The binder covers a surface of strands, loops and helical residues on an archaeal DUF192 domain-containing protein. It is a nanobody of 122 residues, with three variable loops, CDR1 to CDR3, on a supporting framework.

Target sequence: MLIAALALVGAIPLSERLGGDDGGSGAHEARVTFDLPSGDLRIYCDIADDDFERTKGLMGRSELGDDEGMLFVYGEPRPVTMWMKDTSIPLDIVFISEDMKVIRVYEAPPGTGKPDNELELYPSGQPCLYVVEMNMGLADEHGIGPGTHVEIRT

Starting binder: QVQLQESGGGLVQAGGSLRLSCAASGTILSDYDTGWYRQAPGKEREFVATILRDGDTNYADSVKGRFTISRDNAKNTVYLQMNSLKPEDTAVYYCAVWVLVNRALLDFKYYWGQGTQVTVSS

All structures and binding effects here come from building and assessing computer models, not from measurement. Numbering is sequential along each chain rather than by an antibody scheme, and residues belong to the binder unless marked as the target's. Each variant is compared with the parent sequence, the best design so far.

## Variant 1

In CDR2, Asp56 forms a salt bridge and Asn58 a hydrogen bond with target Arg104. In CDR3, Leu106 rests against target Ala4, Trp83 and Leu121. What is the verdict on Asp56 to Tyr, Asn58 to Leu and Leu106 to Met?

Result: Favorable, with stronger predicted binding, and this becomes the parent sequence. In a shifted pose, Tyr56 lies against target Arg104, whose salt bridge passes to binder Asp54. Leu58 meets target Gly125, and Met106 covers target Thr81, Trp83 and Leu121. Offering the arginine both a ring and an acid may help, though no change is isolated.

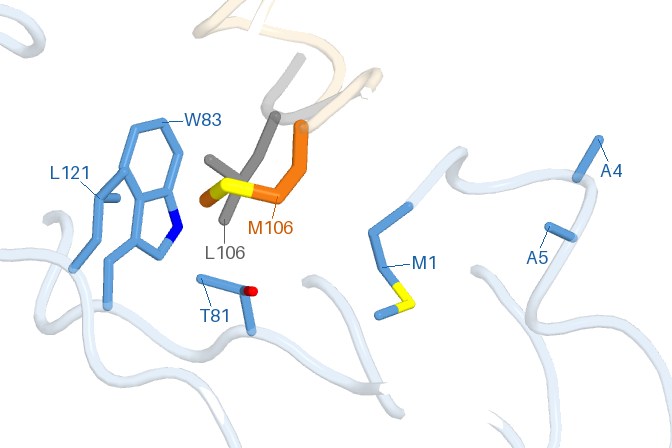
Leu106 to Met near target Thr81, Trp83 and Leu121, with the old side chain gray, the new one orange and the target blue. The close-ups each come from a single predicted structure, whose polar contacts are dashed; the discussion ignores those that don't recur across predictions.

## Variant 2

Thr50 hydrogen-bonds to the target backbone at Gly125, and binder Arg103 does so at target Asp116 and Leu119. Met106 covers the patch around target Trp83. Would binding be better or worse after Thr50 to Asp, Arg103 to Gly and Met106 to Tyr?

Result: Far worse, by prediction. No reliable pose emerges, plausibly because three contact points are disturbed together.

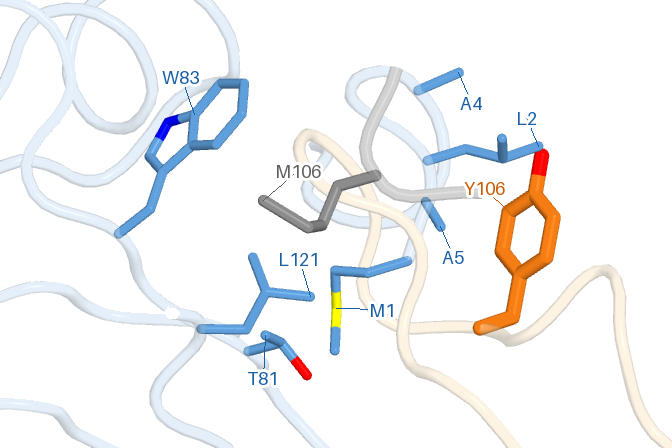
Met106 to Tyr, overlaid on the parent's pose, near target Thr81, Trp83 and Leu121.

## Variant 3

In CDR3, Ala104 grazes target Trp83, and Leu105 grazes target Met1 and Leu2. Do Ala104 to Glu and Leu105 to Tyr hurt or help?

Result: They help predicted binding, and both join the parent sequence. The pose moves, but neither new residue holds a steady contact, so the contacts leave the gain unexplained.

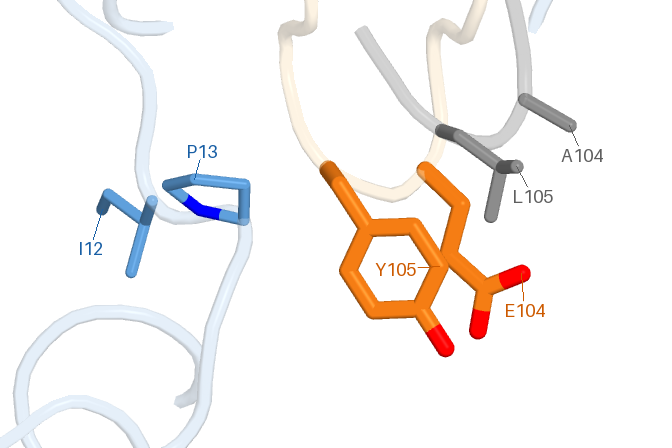
Ala104 to Glu and Leu105 to Tyr near target Ile12 and Pro13, with the old binder overlaid on the new pose.

## Variant 4

Asp54 pairs with target Arg104. Binder Arg103 lies against target Trp83, Asn117 and Leu121 and makes its two backbone hydrogen bonds. Do Asp54 to Glu and Arg103 to Asn leave binding unchanged?

Result: No, predicted binding falls sharply, and the binder cannot be placed with confidence. Asparagine is probably too short to replace arginine, though the longer acid may also contribute.

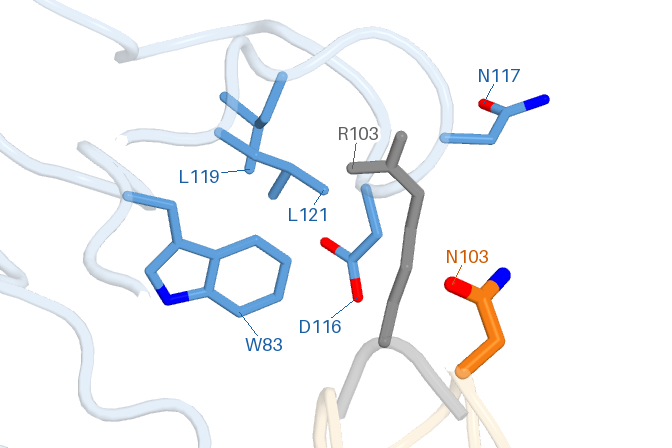
Arg103 to Asn near target Trp83, Asp116 and Leu119.

## Variant 5

In CDR3, Tyr105 has no stable partner, Phe108 contacts target Thr81, and Tyr110 brushes target Leu6 and Pro79. Do Tyr105 to Pro, Phe108 to Trp and Tyr110 to Trp gain affinity?

Result: No, they greatly reduce modelled affinity. Trp108 reaches target Leu8 and Leu121, and Trp110 meets target Pro79. However, the binder shifts, Met106 loses target Leu121, and Glu104 approaches the like charge of target Asp116. Bulky rings or a rigid proline may distort the loop.

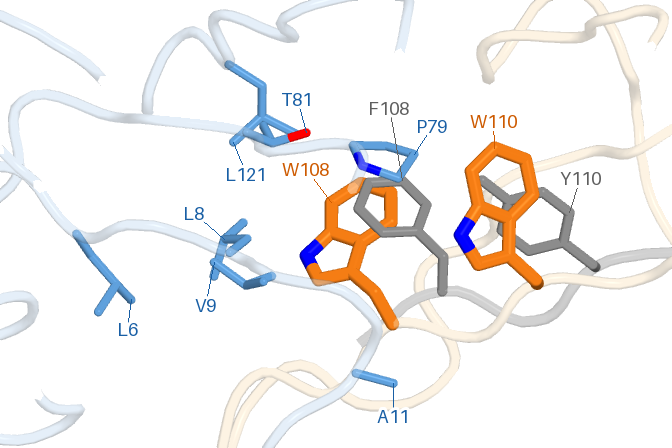
Phe108 to Trp and Tyr110 to Trp near target Leu8, Pro79 and Leu121.

## Variant 6

Asp54 bridges to target Arg104, Leu100 skims target Leu121, and Asp107 has no lasting contact. Can one order Asp54 to Ile, Leu100 to Pro and Asp107 to Asn without worrying about binding?

Result: No, binding is expected to drop steeply, with no dependable pose. Isoleucine cannot form the salt bridge, and proline may bend CDR3 out of shape.

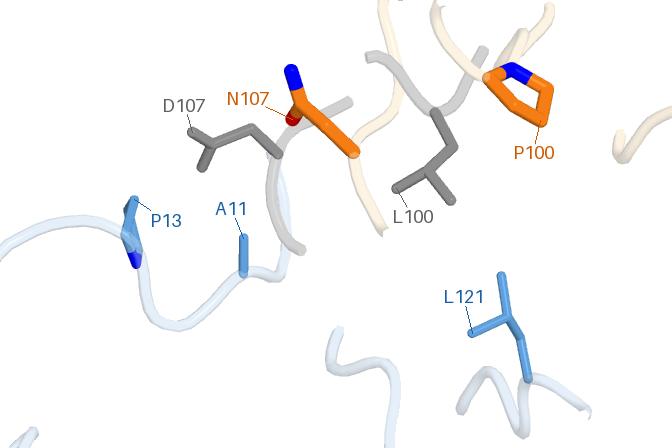
Asp107 to Asn and Leu100 to Pro, overlaid on the parent's pose, near target Ala11, Pro13 and Leu121.

## Variant 7

Tyr56 lies against target Arg104, while Tyr105 lacks a regular partner. What is the verdict on Tyr56 to Glu and Tyr105 to Trp?

Result: Unfavorable, with much weaker predicted binding. The pose moves and Trp105 meets target Leu6. Glu56 gains a salt bridge to target Arg104 as binder Asp54 loses its own, suggesting that the ring is given up merely to relocate a charge pair.

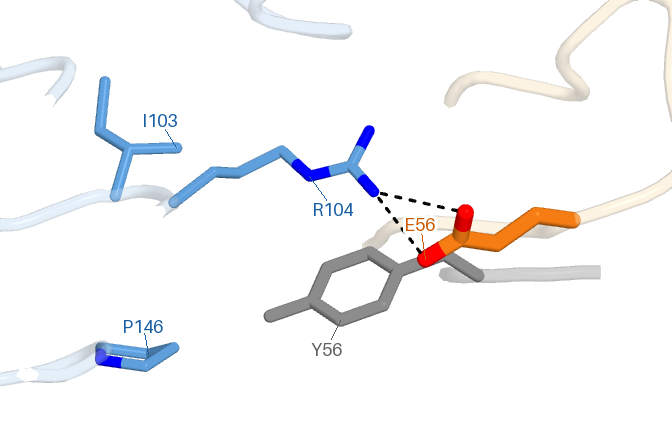
Tyr56 to Glu near target Ile103, Arg104 and Pro146.

## Variant 8

Asp54 and Tyr56 share target Arg104, and Tyr59 just reaches target Gln126. Would binding be better or worse after Asp54 to Tyr, Tyr56 to Glu and Tyr59 to Ser?

Result: Much worse, in the model. Glu56 pairs with target Arg104, but Tyr54 and Ser59 find no stable partner. In the altered pose, Arg103 loses target Asn117 and its hydrogen bond to target Leu119. The ring and acid apparently cannot trade places, though losing Tyr59 may also matter.

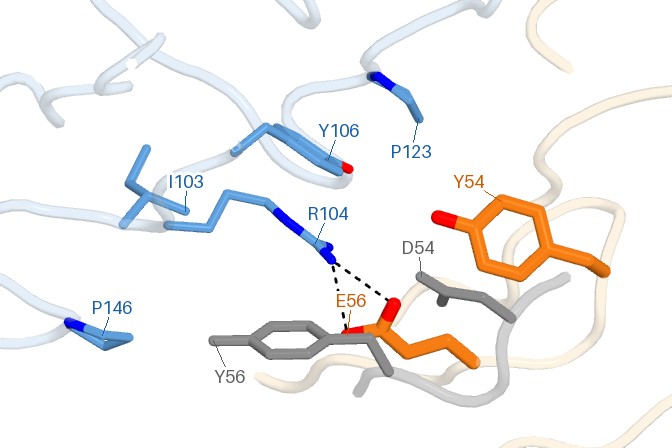
Tyr56 to Glu and Asp54 to Tyr near target Arg104, Tyr106 and Pro123.

## Variant 9

Tyr56 contacts target Arg104, and Tyr105 touches nothing consistently. Do Tyr56 to Asp and Tyr105 to Leu, both starting residues, hurt or help?

Result: They hurt predicted binding badly. The binder shifts, Leu105 only grazes target Leu6, and Asp56 replaces Asp54 as the partner of target Arg104. As in variant 7, two acids seem to compete for one arginine.

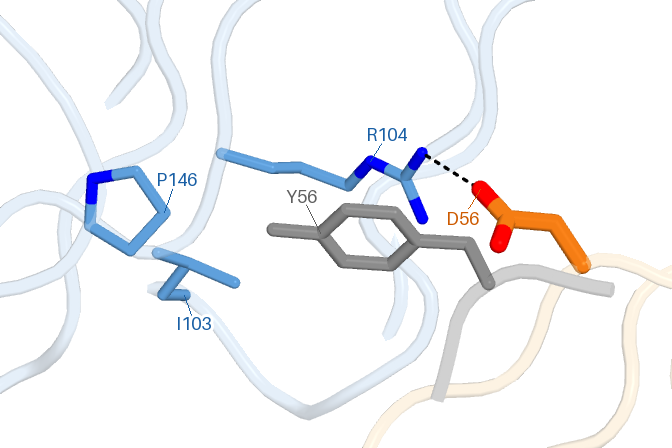
Tyr56 to Asp near target Ile103, Arg104 and Pro146.

## Variant 10

Leu52 rests on target Pro123, Tyr59 brushes target Gln126, and Arg103 bonds to the target backbone at Asp116 and Leu119. Do Leu52 to Val, Tyr59 to Val and Arg103 to Lys leave binding unchanged?

Result: No, computed binding goes far down, and no trustworthy pose remains. Lysine keeps the charge but lacks arginine's flat, multiply hydrogen-bonding tip, which may matter here. The two valines could share the blame.

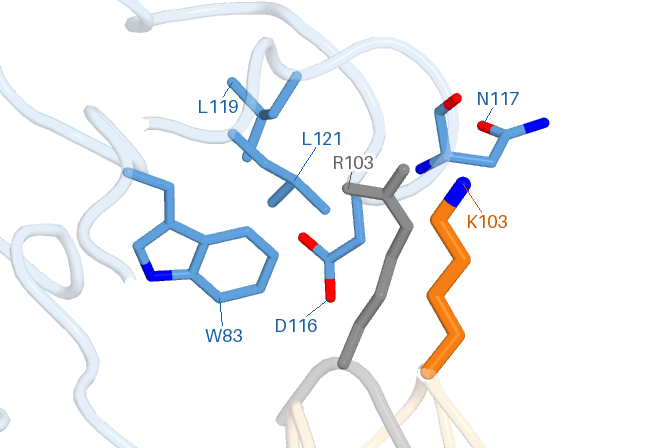
Arg103 to Lys near target Trp83, Asp116 and Leu119.

## Variant 11

Tyr105 has no settled contact, Phe108 meets target Thr81, and Tyr110 skims target Leu6 and Pro79. Do Tyr105 to Trp, Phe108 to Val and Tyr110 to Asn raise affinity?

Result: No, predicted affinity is much lower. Trp105 and Val108 only graze target Leu6 and Leu8 respectively, Asn110 holds nothing steadily, and Arg103 loses target Trp83. Valine and asparagine may offer too little nonpolar surface.

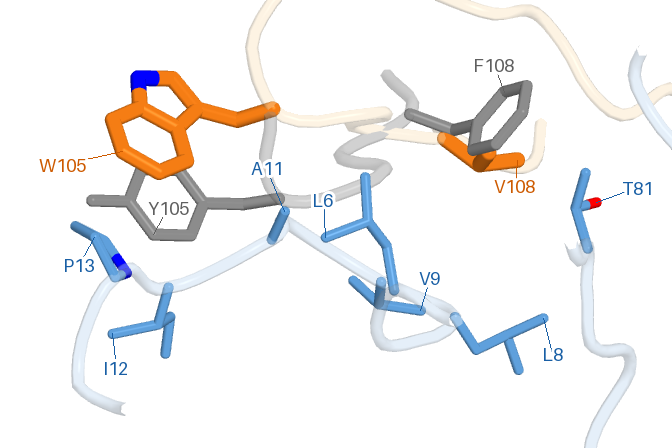
Phe108 to Val and Tyr105 to Trp near target Leu6, Leu8 and Thr81.

## Variant 12

Asp33 in CDR1 lightly touches target Pro123, as Tyr59 does target Gln126. Can one order Asp33 to Trp and Tyr59 to Thr without risking binding?

Result: No, a large loss is predicted. Trp33 spreads over target Pro79, Pro123, Ser124 and Gly125 in a shifted pose, while Thr59 has no firm contact. The contacts mostly increase and do not explain the loss.

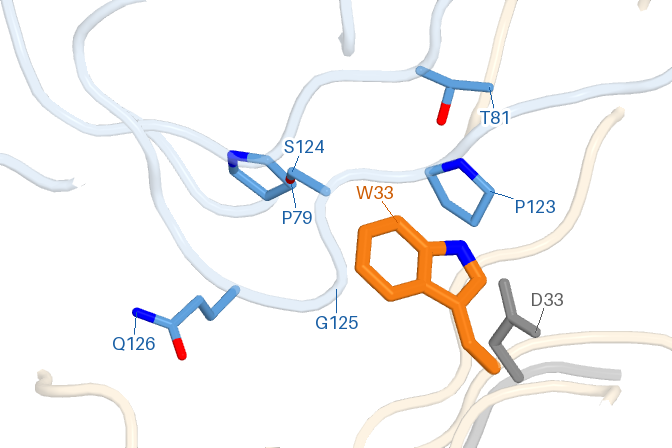
Asp33 to Trp near target Pro79, Pro123, Ser124 and Gly125.

## Variant 13

Arg103 spans target Trp83, Asp116, Asn117, Leu119 and Leu121, while Asp107 has no consistent partner. What is the verdict on Arg103 to His and Asp107 to Ile?

Result: Unfavorable, with far weaker computed binding. His103 bonds to the target backbone at Asp116 and Asn117 but misses target Trp83, Leu119 and Leu121. Ile107 stays unengaged, and Met106 loses target Thr81. Histidine probably lacks the necessary reach.

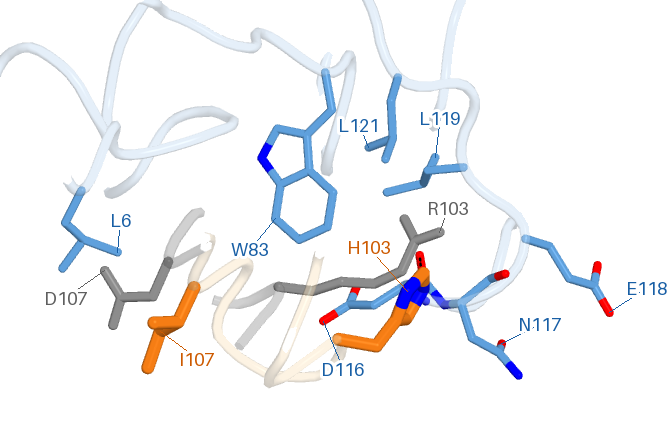
Arg103 to His and Asp107 to Ile near target Trp83, Asp116 and Asn117.

## Variant 14

Leu100 grazes target Leu121, and Tyr105 has no persistent contact. Would binding be better or worse after Leu100 to Ile and Tyr105 to Asn?

Result: Worse, according to the prediction. Both replacements engage as little as before, and the shifted pose even adds a salt bridge from Arg53 to target Glu120. The contacts offer no clear cause.

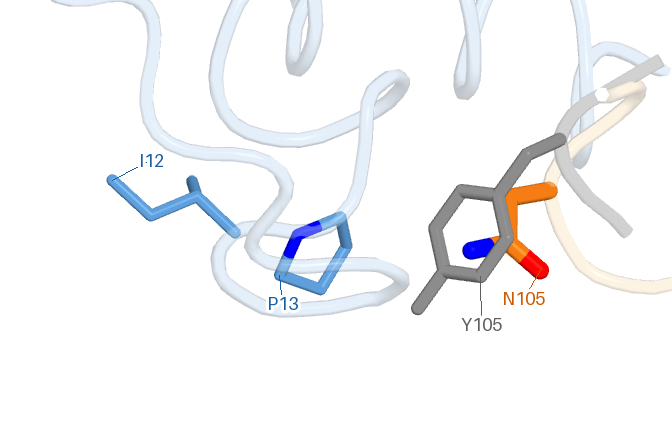
Tyr105 to Asn near target Ile12 and Pro13.

## Variant 15

Tyr56 leans on target Arg104, and Asp107 has no regular target partner. Do Tyr56 to Asp and Asp107 to Glu hurt or help?

Result: They hurt modelled binding severely. The pose moves, Glu107 meets target Leu6, and Asp56 takes target Arg104 from binder Asp54. Again, exchanging the ring for a second acid is the likely cost.

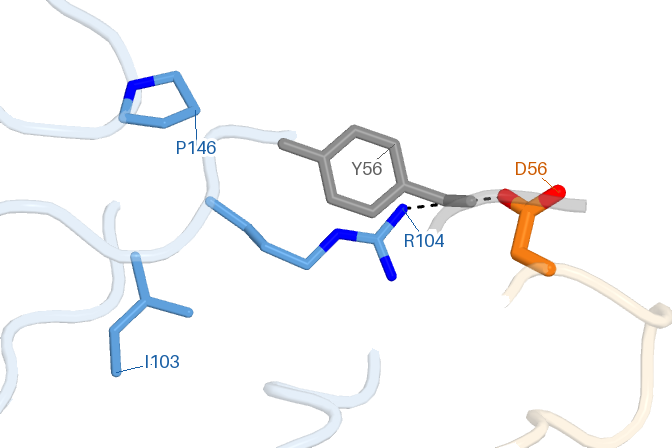
Tyr56 to Asp beside target Ile103, Arg104 and Pro146.

## Variant 16

Phe108 sits against target Thr81, and Tyr110 brushes target Leu6 and Pro79. Do Phe108 to Leu and Tyr110 to Phe leave binding unchanged?

Result: No, predicted binding goes up, and both changes enter the parent sequence. Both new side chains settle on target Pro79. As the pose adjusts, Leu58 gains target Ile103, Leu100 closes on target Leu121, and Glu104 makes a backbone hydrogen bond with target Thr55. Arg103 gives up target Asn117 and its bond to target Leu119. Slightly smaller, nonpolar side chains may fit the proline ring better.

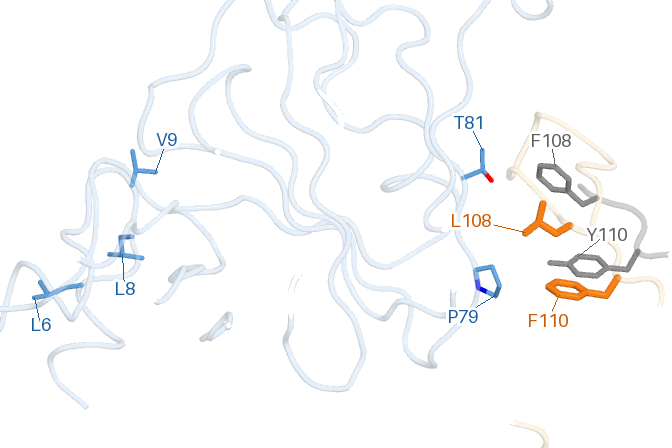
Phe108 to Leu and Tyr110 to Phe near target Pro79 and Thr81.

## Variant 17

Leu58 contacts target Ile103 and Gly125, and Phe110 rests on target Pro79. Do Leu58 to Lys and Phe110 to Arg gain affinity?

Result: No, predicted affinity falls greatly, and the model finds no convincing pose. Both changes put charges at nonpolar contacts, where shedding water is probably costly.

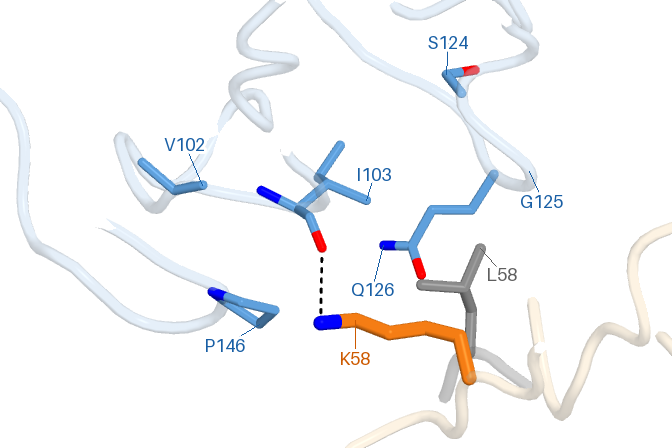
Leu58 to Lys near target Ile103 and Gly125.

## What the predictions favor

The best design is variant 16, predicted to bind far better than the start, with a confidently modelled interface. It carries Asp56 to Tyr, Asn58 to Leu, Ala104 to Glu, Leu105 to Tyr, Leu106 to Met, Phe108 to Leu and Tyr110 to Phe.

Final binder: QVQLQESGGGLVQAGGSLRLSCAASGTILSDYDTGWYRQAPGKEREFVATILRDGYTLYADSVKGRFTISRDNAKNTVYLQMNSLKPEDTAVYYCAVWVLVNREYMDLKFYWGQGTQVTVSS

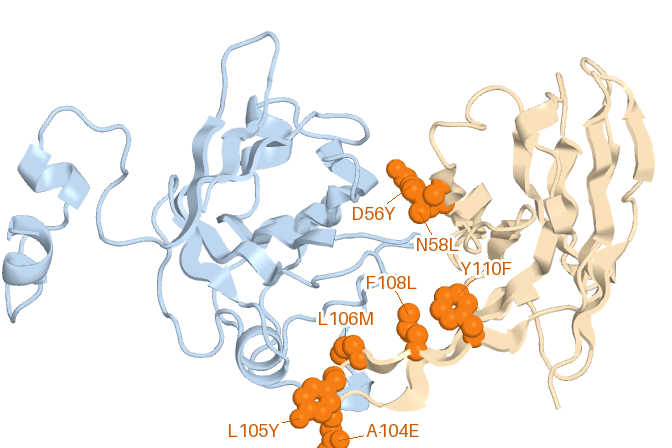
The whole final complex, with the target pale blue, the binder pale orange and side chains that differ from the start as orange spheres.

Because every variant combines changes, preferences at single positions are inferences. In CDR2, the predictions favor an acid at 54 and an aromatic ring at 56, sharing target Arg104. Nonpolar Leu52 and Leu58 cover target Pro123, Ile103 and Gly125, Thr50 bonds to the target backbone, and framework Phe47 rests on target Gln126 and Pro127.

In CDR3, they favor arginine at 103, long enough to join the backbone of target Asp116 to target Trp83 and Leu121. Flexible, nonpolar Met106 shares that hydrophobic patch, with Leu100 alongside, while Leu108 and Phe110 suit target Pro79. Glu104 and Tyr105 are also favored, and in the final model they reach target Thr55 and Asp51 respectively.

The predictions argue against replacing Arg103, an acid at 56, positive charges at 58 and 110, proline at 100 or 105, and much larger or smaller residues at 108 and 110. Variants that replace Asp54 or Tyr59 also fare poorly, and added contacts alone do not ensure better predicted binding.